# Designing a minibinder for a DUF4393 domain-containing protein

The target is a DUF4393 domain-containing protein from the Terrabacteria group.

Target sequence: MENKDKIYEMEINSGGIGGKLRIQNSNNRVLAKIGDVLLDKLNYYRWNNAVNFFDKYEQKKAKRSLIGKETPLPPKFLFEILGNAFMEEEDDVQDLWANLLSNWQFAENRTDIAMVFIEILKNLSKNEIRILSAIHRSSDGNQIRNDKNSYVDGNVVREYLSLSKEEYELAMLNLFRLYCCEGFHQETSAMYFGDIPIQANGGIEKFRITALGYKLLDMIFEKD

Starting binder: MYEEEFQELIEEVPPDQVVIYVLGVAKMFGWTSSEAISFLEKNKHRMSEETVEELREVFKELPQ

Co-folded model of the target and the binder:
């Protein structure tokens, strides 16, 4: 049993990044040789990213007692996730990709729109992710998650995350474009200026999470 | 078994990424030793002979 589980969990600190190579098992020759075959610096970075991603994915399966219970994935879905994961250096974003993979693989009802979530995640920047994470974690008095008669107060979110007005606006407009969020529309009496009705609509200061947005949160953040 | 679908997809992968995809697919799909080696052999013309031999040794360690 000594060697076969170690090809997945190689730990490499890139020599150009000031880290250390760390090899801790009896199959060290095989792991070192994988490093040798990836001498191209770009492939070395990609392999390091892949090792980090696989480690996160395995940890998420272990936490949920899913090791050995893997179901087949559609090949196109797997290739798209792997291609993005290999190129992702940011630890927090790697975690979202690992969540997406594990949550999709073990979902009771795998929907045909998995590629939509891949495309959305590819198009999120740091600030969108911070906004979505804050919304996902909030169970408190903001009542953010899901009440059709309530909204998210954009100023509260912006101030909580210490975002400038410009940073916040660009992030929220991208979330609107991706259909993760929308302006909150409350049924109200129309206000009038003369005979012209003026409709009060929410924008980035007053928004709600769409059904697609809630499903995305379910897919990219950790279960249990 | 999805081997044919993976072969079609990997043919569009840039040559410098083929090794990483072969490793990643075998791990994620939970292939047996023989399945992983078969996939490796179908793609060996896209890698150096040294790389193929090293991957073959790695894949021999997979369960039957």
């Amino acid at each position: 049993m000594e060697n076969k589980d170690k090809i997945y969990e190689m730990e490499i600190n890139s020599g150009g990044i000031g880290g250390k190579l760390r090899i801790q098992n009896s199959n060290n020759r095989v792991l070192a040789k994988i490093g040798d075959v990836l001498l191209d610096k770009l492939n070395y970075y990609r392999w390091n990213n892949a090792v980090n991603f696989f480690d996160k994915y395995e940890q998420k399966k272990a936490k949920r007692s899913l090791i050995g219970k893997e179901t087949p994935l559609p090949p196109k879905f797997l290739f798209e996730i792997l291609g993005n994961a290999f190129m992702e250096e940011e630890d927090d974003v790697q975690d979202l990709w690992a969540n997406l993979l594990s949550n999709w693989q073990f979902a009771e009802n795998r929907t045909d729109i998995a590629m939509v979530f891949i495309e959305i995640l590819k198009n999120l920047s740091k600030n969108e992710i911070r906004i979505l994470s804050a919304i996902h974690r909030s169970s408190d008095g903001n009542q953010i998650r899901n009440d059709k008669n309530s909204y998210v107060d954009g100023n509260v979110v912006r101030e909580y995350l210490s975002l400038s007005k410009e940073e916040y606006e660009l992030a929220m407009l991208n979330l609107f474009r991706l259909y993760c969020c929308e302006g909150f529309h409350q049924e109200t009496s129309a206000m009038y200026f003369g005979d012209i009705p003026i409709q009060a609509n929410g924008g980035i200061e007053k928004f709600r999470i769409t059904a697609l947005g809630y499903k995305l949160l379910d897919m990219i953040f950790e279960k249990d | 078994m999805y081997e044919e679908e993976f072969q079609e997809l990997i043919e569009e992968v840039p040559p410098d990424q083929v090794v990483i995809y072969v490793l990643g697919v075998a791990k994620m799909f939970g292939w047996t030793s023989s399945e992983a080696i078969s996939f490796l052999e179908k793609n060996k013309h896209r890698m150096s002979e040294e790389t193929v031999e090293e991957l073959r040794e790695v894949f021999k360690e997979l369960p039957q």

All structures and effects here come from computer predictions of the interface, and none is confirmed by experiment.

## Binder helices facing target F79 and V37

Problem: How does Y21S/E54Y, in binder helices 2 and 4, compare with the starting baseline?

Solution: It is a large predicted loss, so the baseline stands. Binder Y21 normally lies against target F79 and F86 and hydrogen-bonds to the backbone of target G83, while binder E54 meets target K33 and V37. The mutant cannot be placed reliably on the target. Losing the ring at position 21 is a plausible cause, but either substitution could contribute.

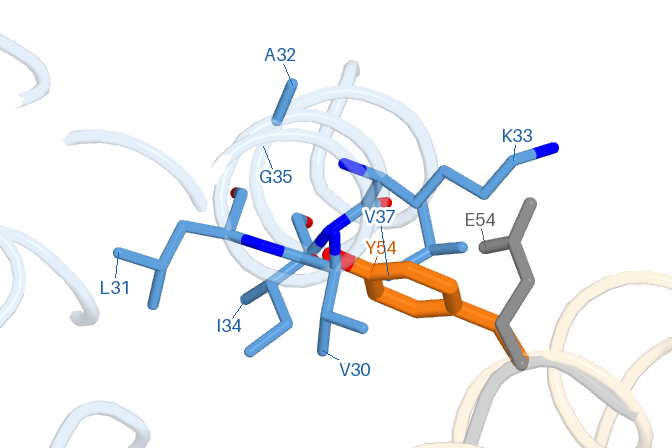
E54Y overlaid on the earlier pose near target K33, I34 and V37, with the old side chain gray, the new one orange and target residues blue. Here and below, any dashes link polar atoms that lie close in one sampled model; the text goes by what most predictions agree on, which may be fewer bonds.

Problem: What does F6M do in binder helix 1?

Solution: It is expected to help and becomes the baseline. Phenylalanine touches target P75, L78 and F79, whereas methionine keeps only P75 and F79. A flexible hydrophobic chain may fit this patch more comfortably than a rigid ring.

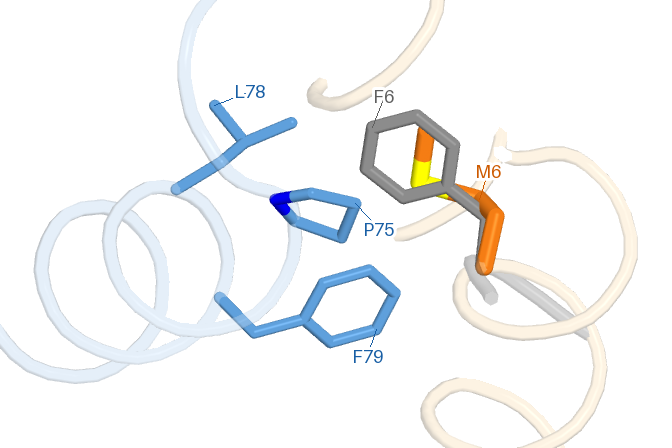
F6M beside target P75, L78 and F79.

## The margins of the interface

Problem: Does E61G, in binder helix 4, change the outlook?

Solution: This mutant is less likely to bind, by the model, and is dropped. Neither residue has a lasting target contact. Binder Y2 and I20 gain contacts, while binder M28 loses target L78. Glycine may weaken the helix, although the contacts do not establish that.

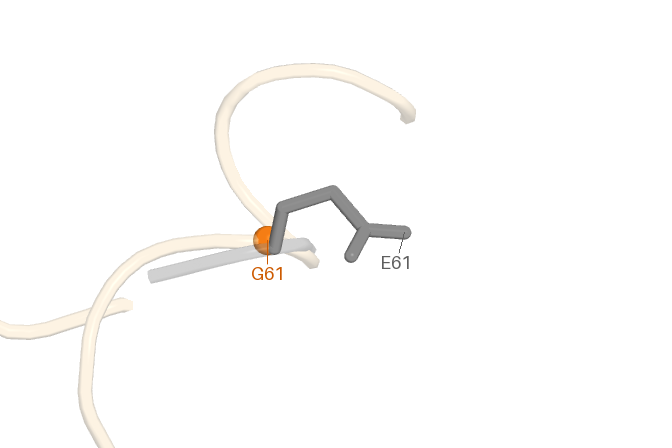
E61G with the old binder overlaid on the new pose and no target residue near enough to draw.

Problem: What follows from M1Y/A26F, at the binder's N terminus and in helix 2?

Solution: The pair is expected to hurt and is set aside. Neither position engages the target steadily, before or after. The binder shifts, separating its I20 from target W47 and its M28 from target L82 and L101. The added bulk may act indirectly, through the binder's own packing.

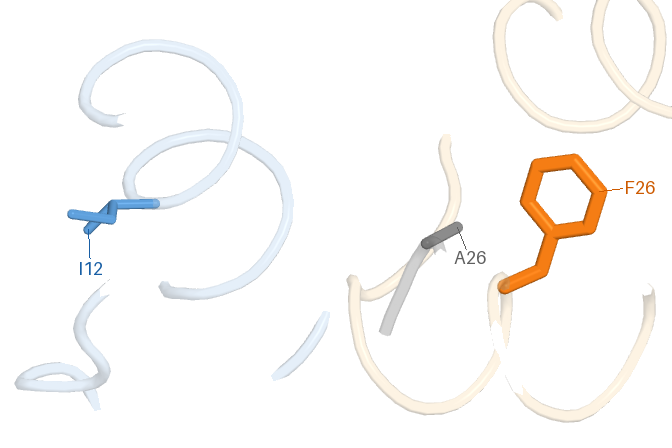
A26F near target I12.

Problem: How does L62F fare in the binder's C-terminal loop?

Solution: A predicted loss leaves the baseline unchanged. Neither side chain holds on to the target. Binder Y21 gains target L82 and binder Q17 loses its packing with target R46, but these distant changes offer no clear explanation.

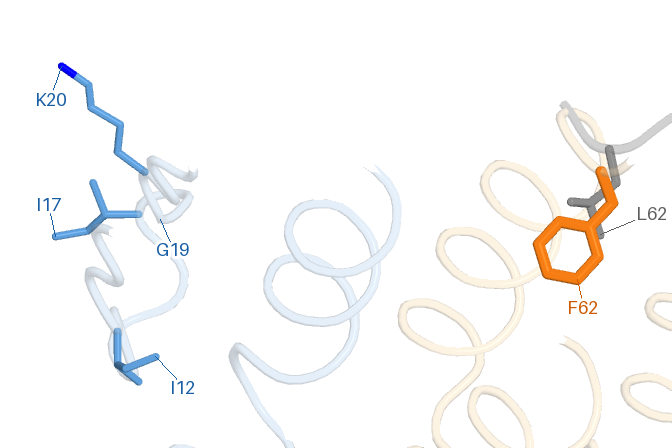
L62F with target I12, I17, G19 and K20.

Problem: What about L62P at the same position?

Solution: It too is expected to hurt, so leucine stays. Proline makes no stable target contact, and as the binder moves, its M28 leaves target L82. Since both replacements do worse, leucine may support the binder's own structure.

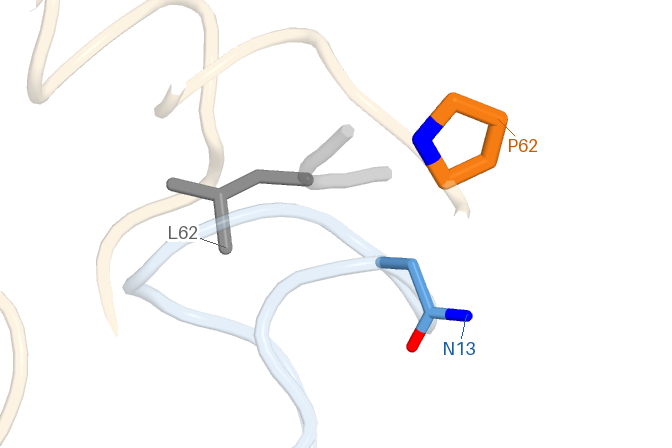
L62P near target N13, with the old binder overlaid on the new pose.

## Binder helix 2 and the target's hydrophobic face

Problem: What is the effect of Y2M/V25I, in binder helices 1 and 2?

Solution: The mutant is far less likely to bind, by the model, and is discarded. Binder M2 retains tyrosine's contact with target P75 and adds P72. Binder I25 keeps target F79 but loses valine's contact with L78. The tyrosine ring may matter, or isoleucine may crowd a snug site; the pair cannot distinguish these possibilities.

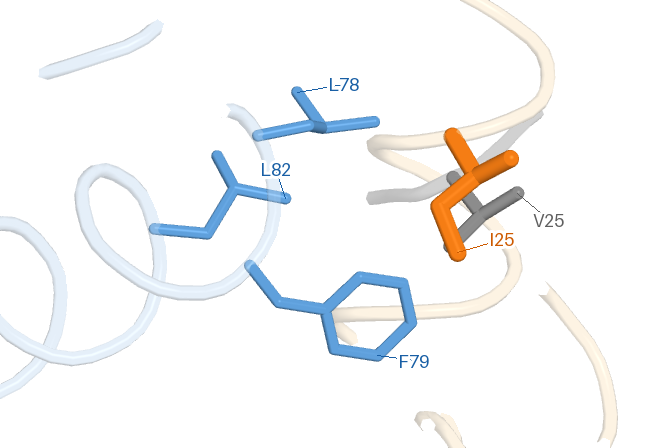
V25I beside target L78, F79 and L82.

Problem: How does G24W/P63F, in binder helix 2 and the tail, compare with the baseline?

Solution: It gives a predicted loss and is not kept. Binder G24 only grazes target W47, F54 and L82, while tryptophan presses against F54, L82 and F86. Binder position 63 has no steady partner either way. Binder M28 loses target F54, suggesting that the large ring gains its contacts at a neighbor's expense.

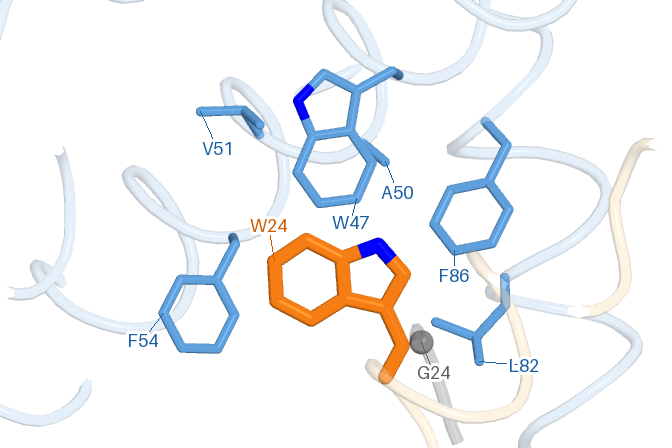
G24W among target W47, F54, L82 and F86.

Problem: What happens with M28D in binder helix 2?

Solution: It is expected to hurt greatly, and the baseline holds. Methionine reaches target F54, Y57, L78, L82 and L101. Aspartate retains only Y57 and L78, adding a backbone hydrogen bond with target Q105. Burying a negative charge in these oily surroundings probably costs more than that bond returns.

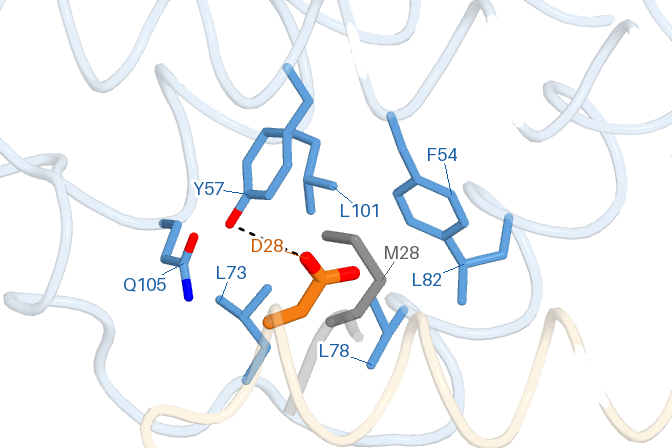
M28D with target F54, Y57, L78, L82, L101 and Q105.

Problem: How does the model respond to V19N, earlier in that helix?

Solution: The predicted loss is large, so valine stays. Binder V19 rests against target L38, whereas the mutant has no dependable placement from which to read contacts. Asparagine is polar and likely a poor partner for that leucine.

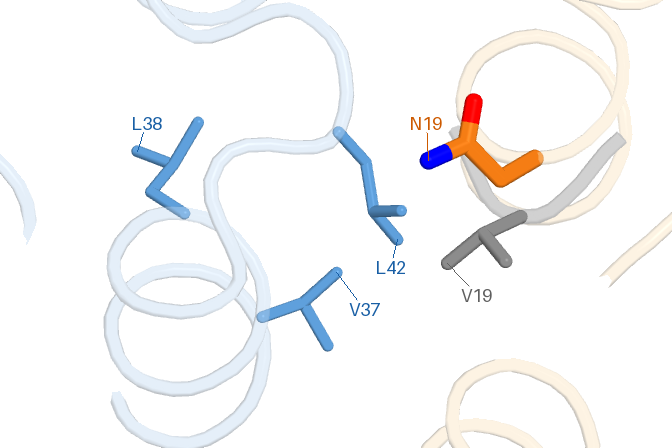
V19N near target V37, L38 and L42.

Problem: What does Y21T do in binder helix 2?

Solution: It makes the design less likely to bind, by the model, and is dropped. Tyrosine spans target F79 and F86, but threonine reaches only F79, and the binder shifts. Together with the mutant containing Y21S, this suggests that a large ring is useful for bridging the two phenylalanines.

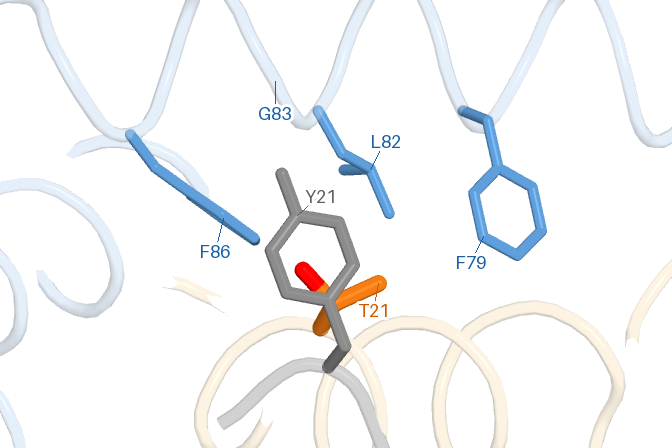
Y21T beside target F79, L82, G83 and F86.

Problem: What comes of M28A/L55P, in binder helices 2 and 4?

Solution: This is a predicted gain, and both substitutions enter the baseline. Of methionine's hydrophobic partners, binder A28 keeps only target L78, and it adds a backbone hydrogen bond with target Q105. Binder position 55 goes from brushing target V37 to brushing I34. The binder resettles, bringing its Y2 onto target L73 and P74 and its V19 onto target W47. Alanine may permit this fit without aspartate's charge, but proline could also reshape helix 4, so neither earns sole credit.

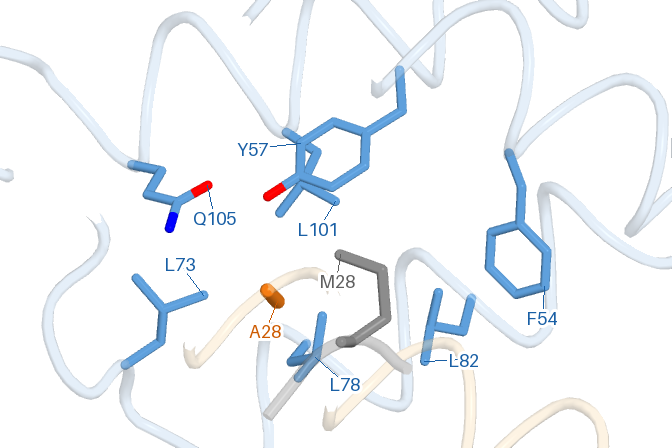
M28A with target F54, Y57, L78, L82, L101 and Q105.

## Target loops and the adjoining hydrophobic patches

Problem: How does F29Y/P55L, in binder helices 2 and 4, fare against this baseline?

Solution: The mutant is more likely to bind, by the model, and becomes the baseline. Binder Y29 preserves phenylalanine's packing with target P72, L73 and L78 and adds a hydrogen bond to the L73 backbone. Restored binder L55 lacks proline's light touch on target I34. Elsewhere, binder D16 forms a backbone-to-backbone hydrogen bond with target N43, and binder S48 and T51 meet target K41 and L38, respectively. The new hydroxyl, a more regular helix 4, or both may be responsible.

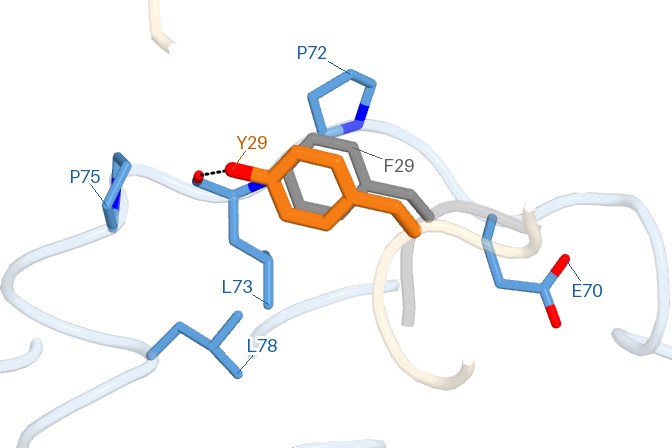
F29Y beside target P72, L73 and L78.

Problem: What is the result of I10L/G24A, in binder helices 1 and 2?

Solution: The pair is expected to hurt and is not adopted. Leucine keeps isoleucine's contact with target F79, and alanine sits more firmly than glycine against target F54 and L82. However, binder D16 loses target N43 and binder V19 loses target W47. A tighter local fit may disturb the seating elsewhere.

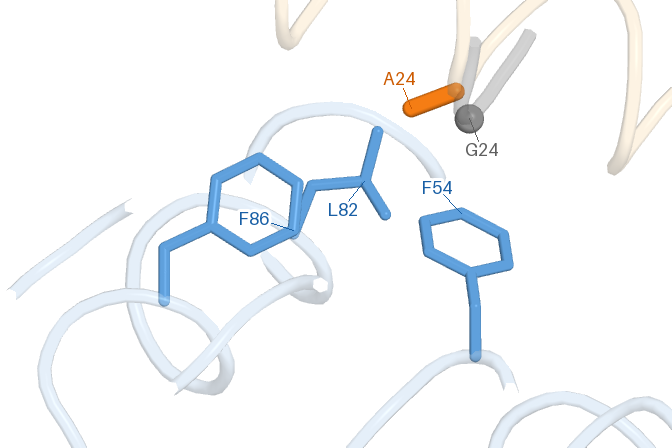
G24A facing target F54, L82 and F86.

Problem: What does I10Y do alone in binder helix 1?

Solution: It brings a predicted loss, so isoleucine remains. Tyrosine only skims target F79, against which isoleucine nestles. A compact aliphatic chain seems to suit this site better, even though binder D16 gains a hydrogen bond to target N43.

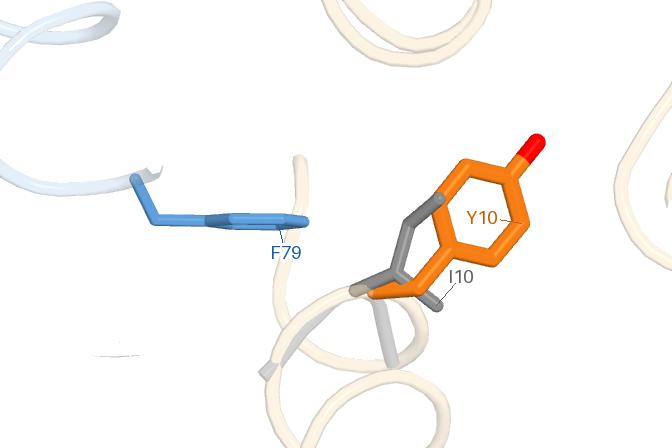
I10Y next to target F79.

Problem: How does L23K/E50H, in binder helices 2 and 4, affect the design?

Solution: By the model, it is less likely to bind, and the baseline stays. Binder L23 touches target L31 and F54, while lysine keeps only F54. Binder E50 forms a salt bridge with target K41, while histidine has no steady partner. Lost hydrophobic packing and lost charge pairing could each contribute.

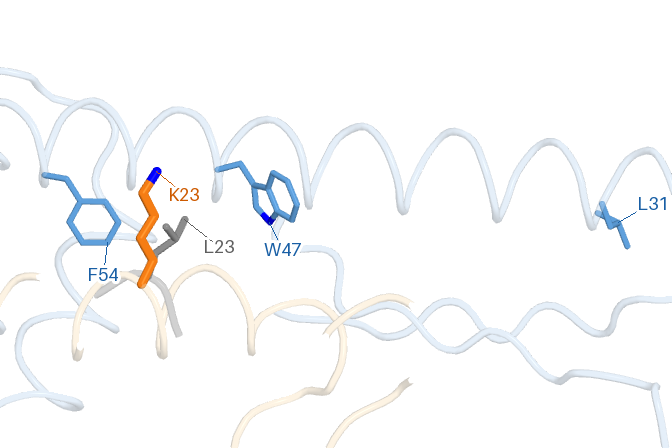
L23K among target L31, W47 and F54.

Problem: What follows from Q17N/G24A, in binder helix 2 and the loop before it?

Solution: It is expected to hurt and is left out. Binder Q17 lies along target R46 and hydrogen-bonds to it, but the shorter asparagine scarcely reaches target N43 and R46. Alanine again meets target F54 and L82, and binder D16 again loses its backbone bond with target N43. That repetition casts suspicion on G24A, though it is never tested alone.

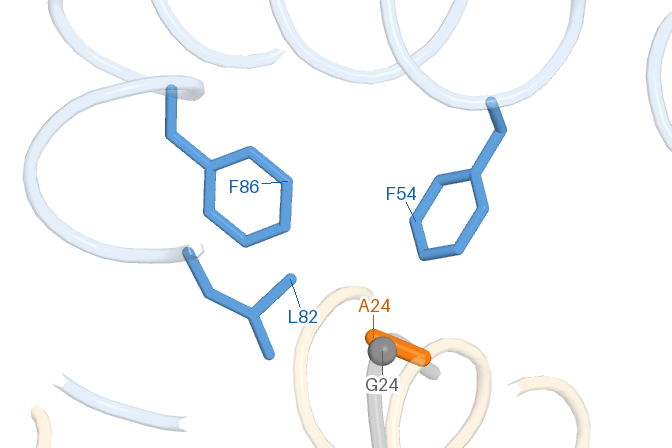
G24A with target F54, L82 and F86.

## The whole interface

The best design carries F6M/M28A/F29Y, a large predicted gain over the start, and its interface is modelled with confidence.

Final binder: MYEEEMQELIEEVPPDQVVIYVLGVAKAYGWTSSEAISFLEKNKHRMSEETVEELREVFKELPQ

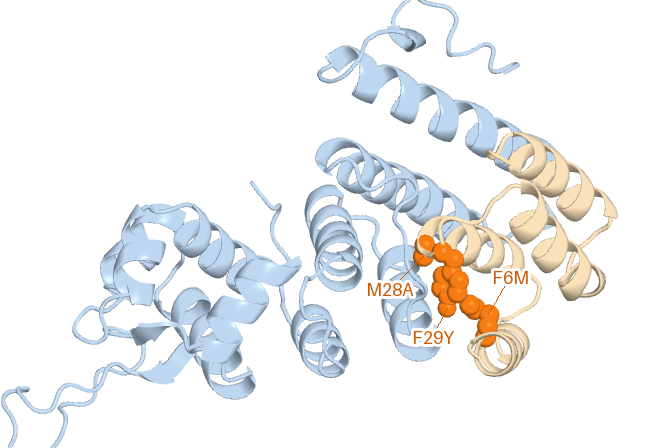
The final complex, with the target pale blue, the binder pale orange and side chains that differ from the start as orange spheres.

The predictions favor a hydrophobic face centered on binder helix 2. It needs an aromatic ring at position 21 for target F79, L82 and F86, and aliphatic chains at binder positions 19, 20, 23 and 25 for target W47, F86, F54 and F79, respectively. Small, uncharged binder A28 and hydrogen-bonding Y29 complete this face, although each arrives with another substitution. In helix 1, binder Y2, flexible M6 and compact I10 help cover target P72 to P75 and F79.

Around that core, the predictions favor keeping polar links from binder D16, Q17 and E50 to target N43, R46 and K41, respectively. They disfavor a negative charge at binder position 28, small polar residues at 19 or 21, and tyrosine at 10. Every mutant that enlarges binder G24 also does worse, though always as part of a pair. Binder E61 and L62 are best retained too, since replacing them is expected to hurt even though neither steadily touches the target.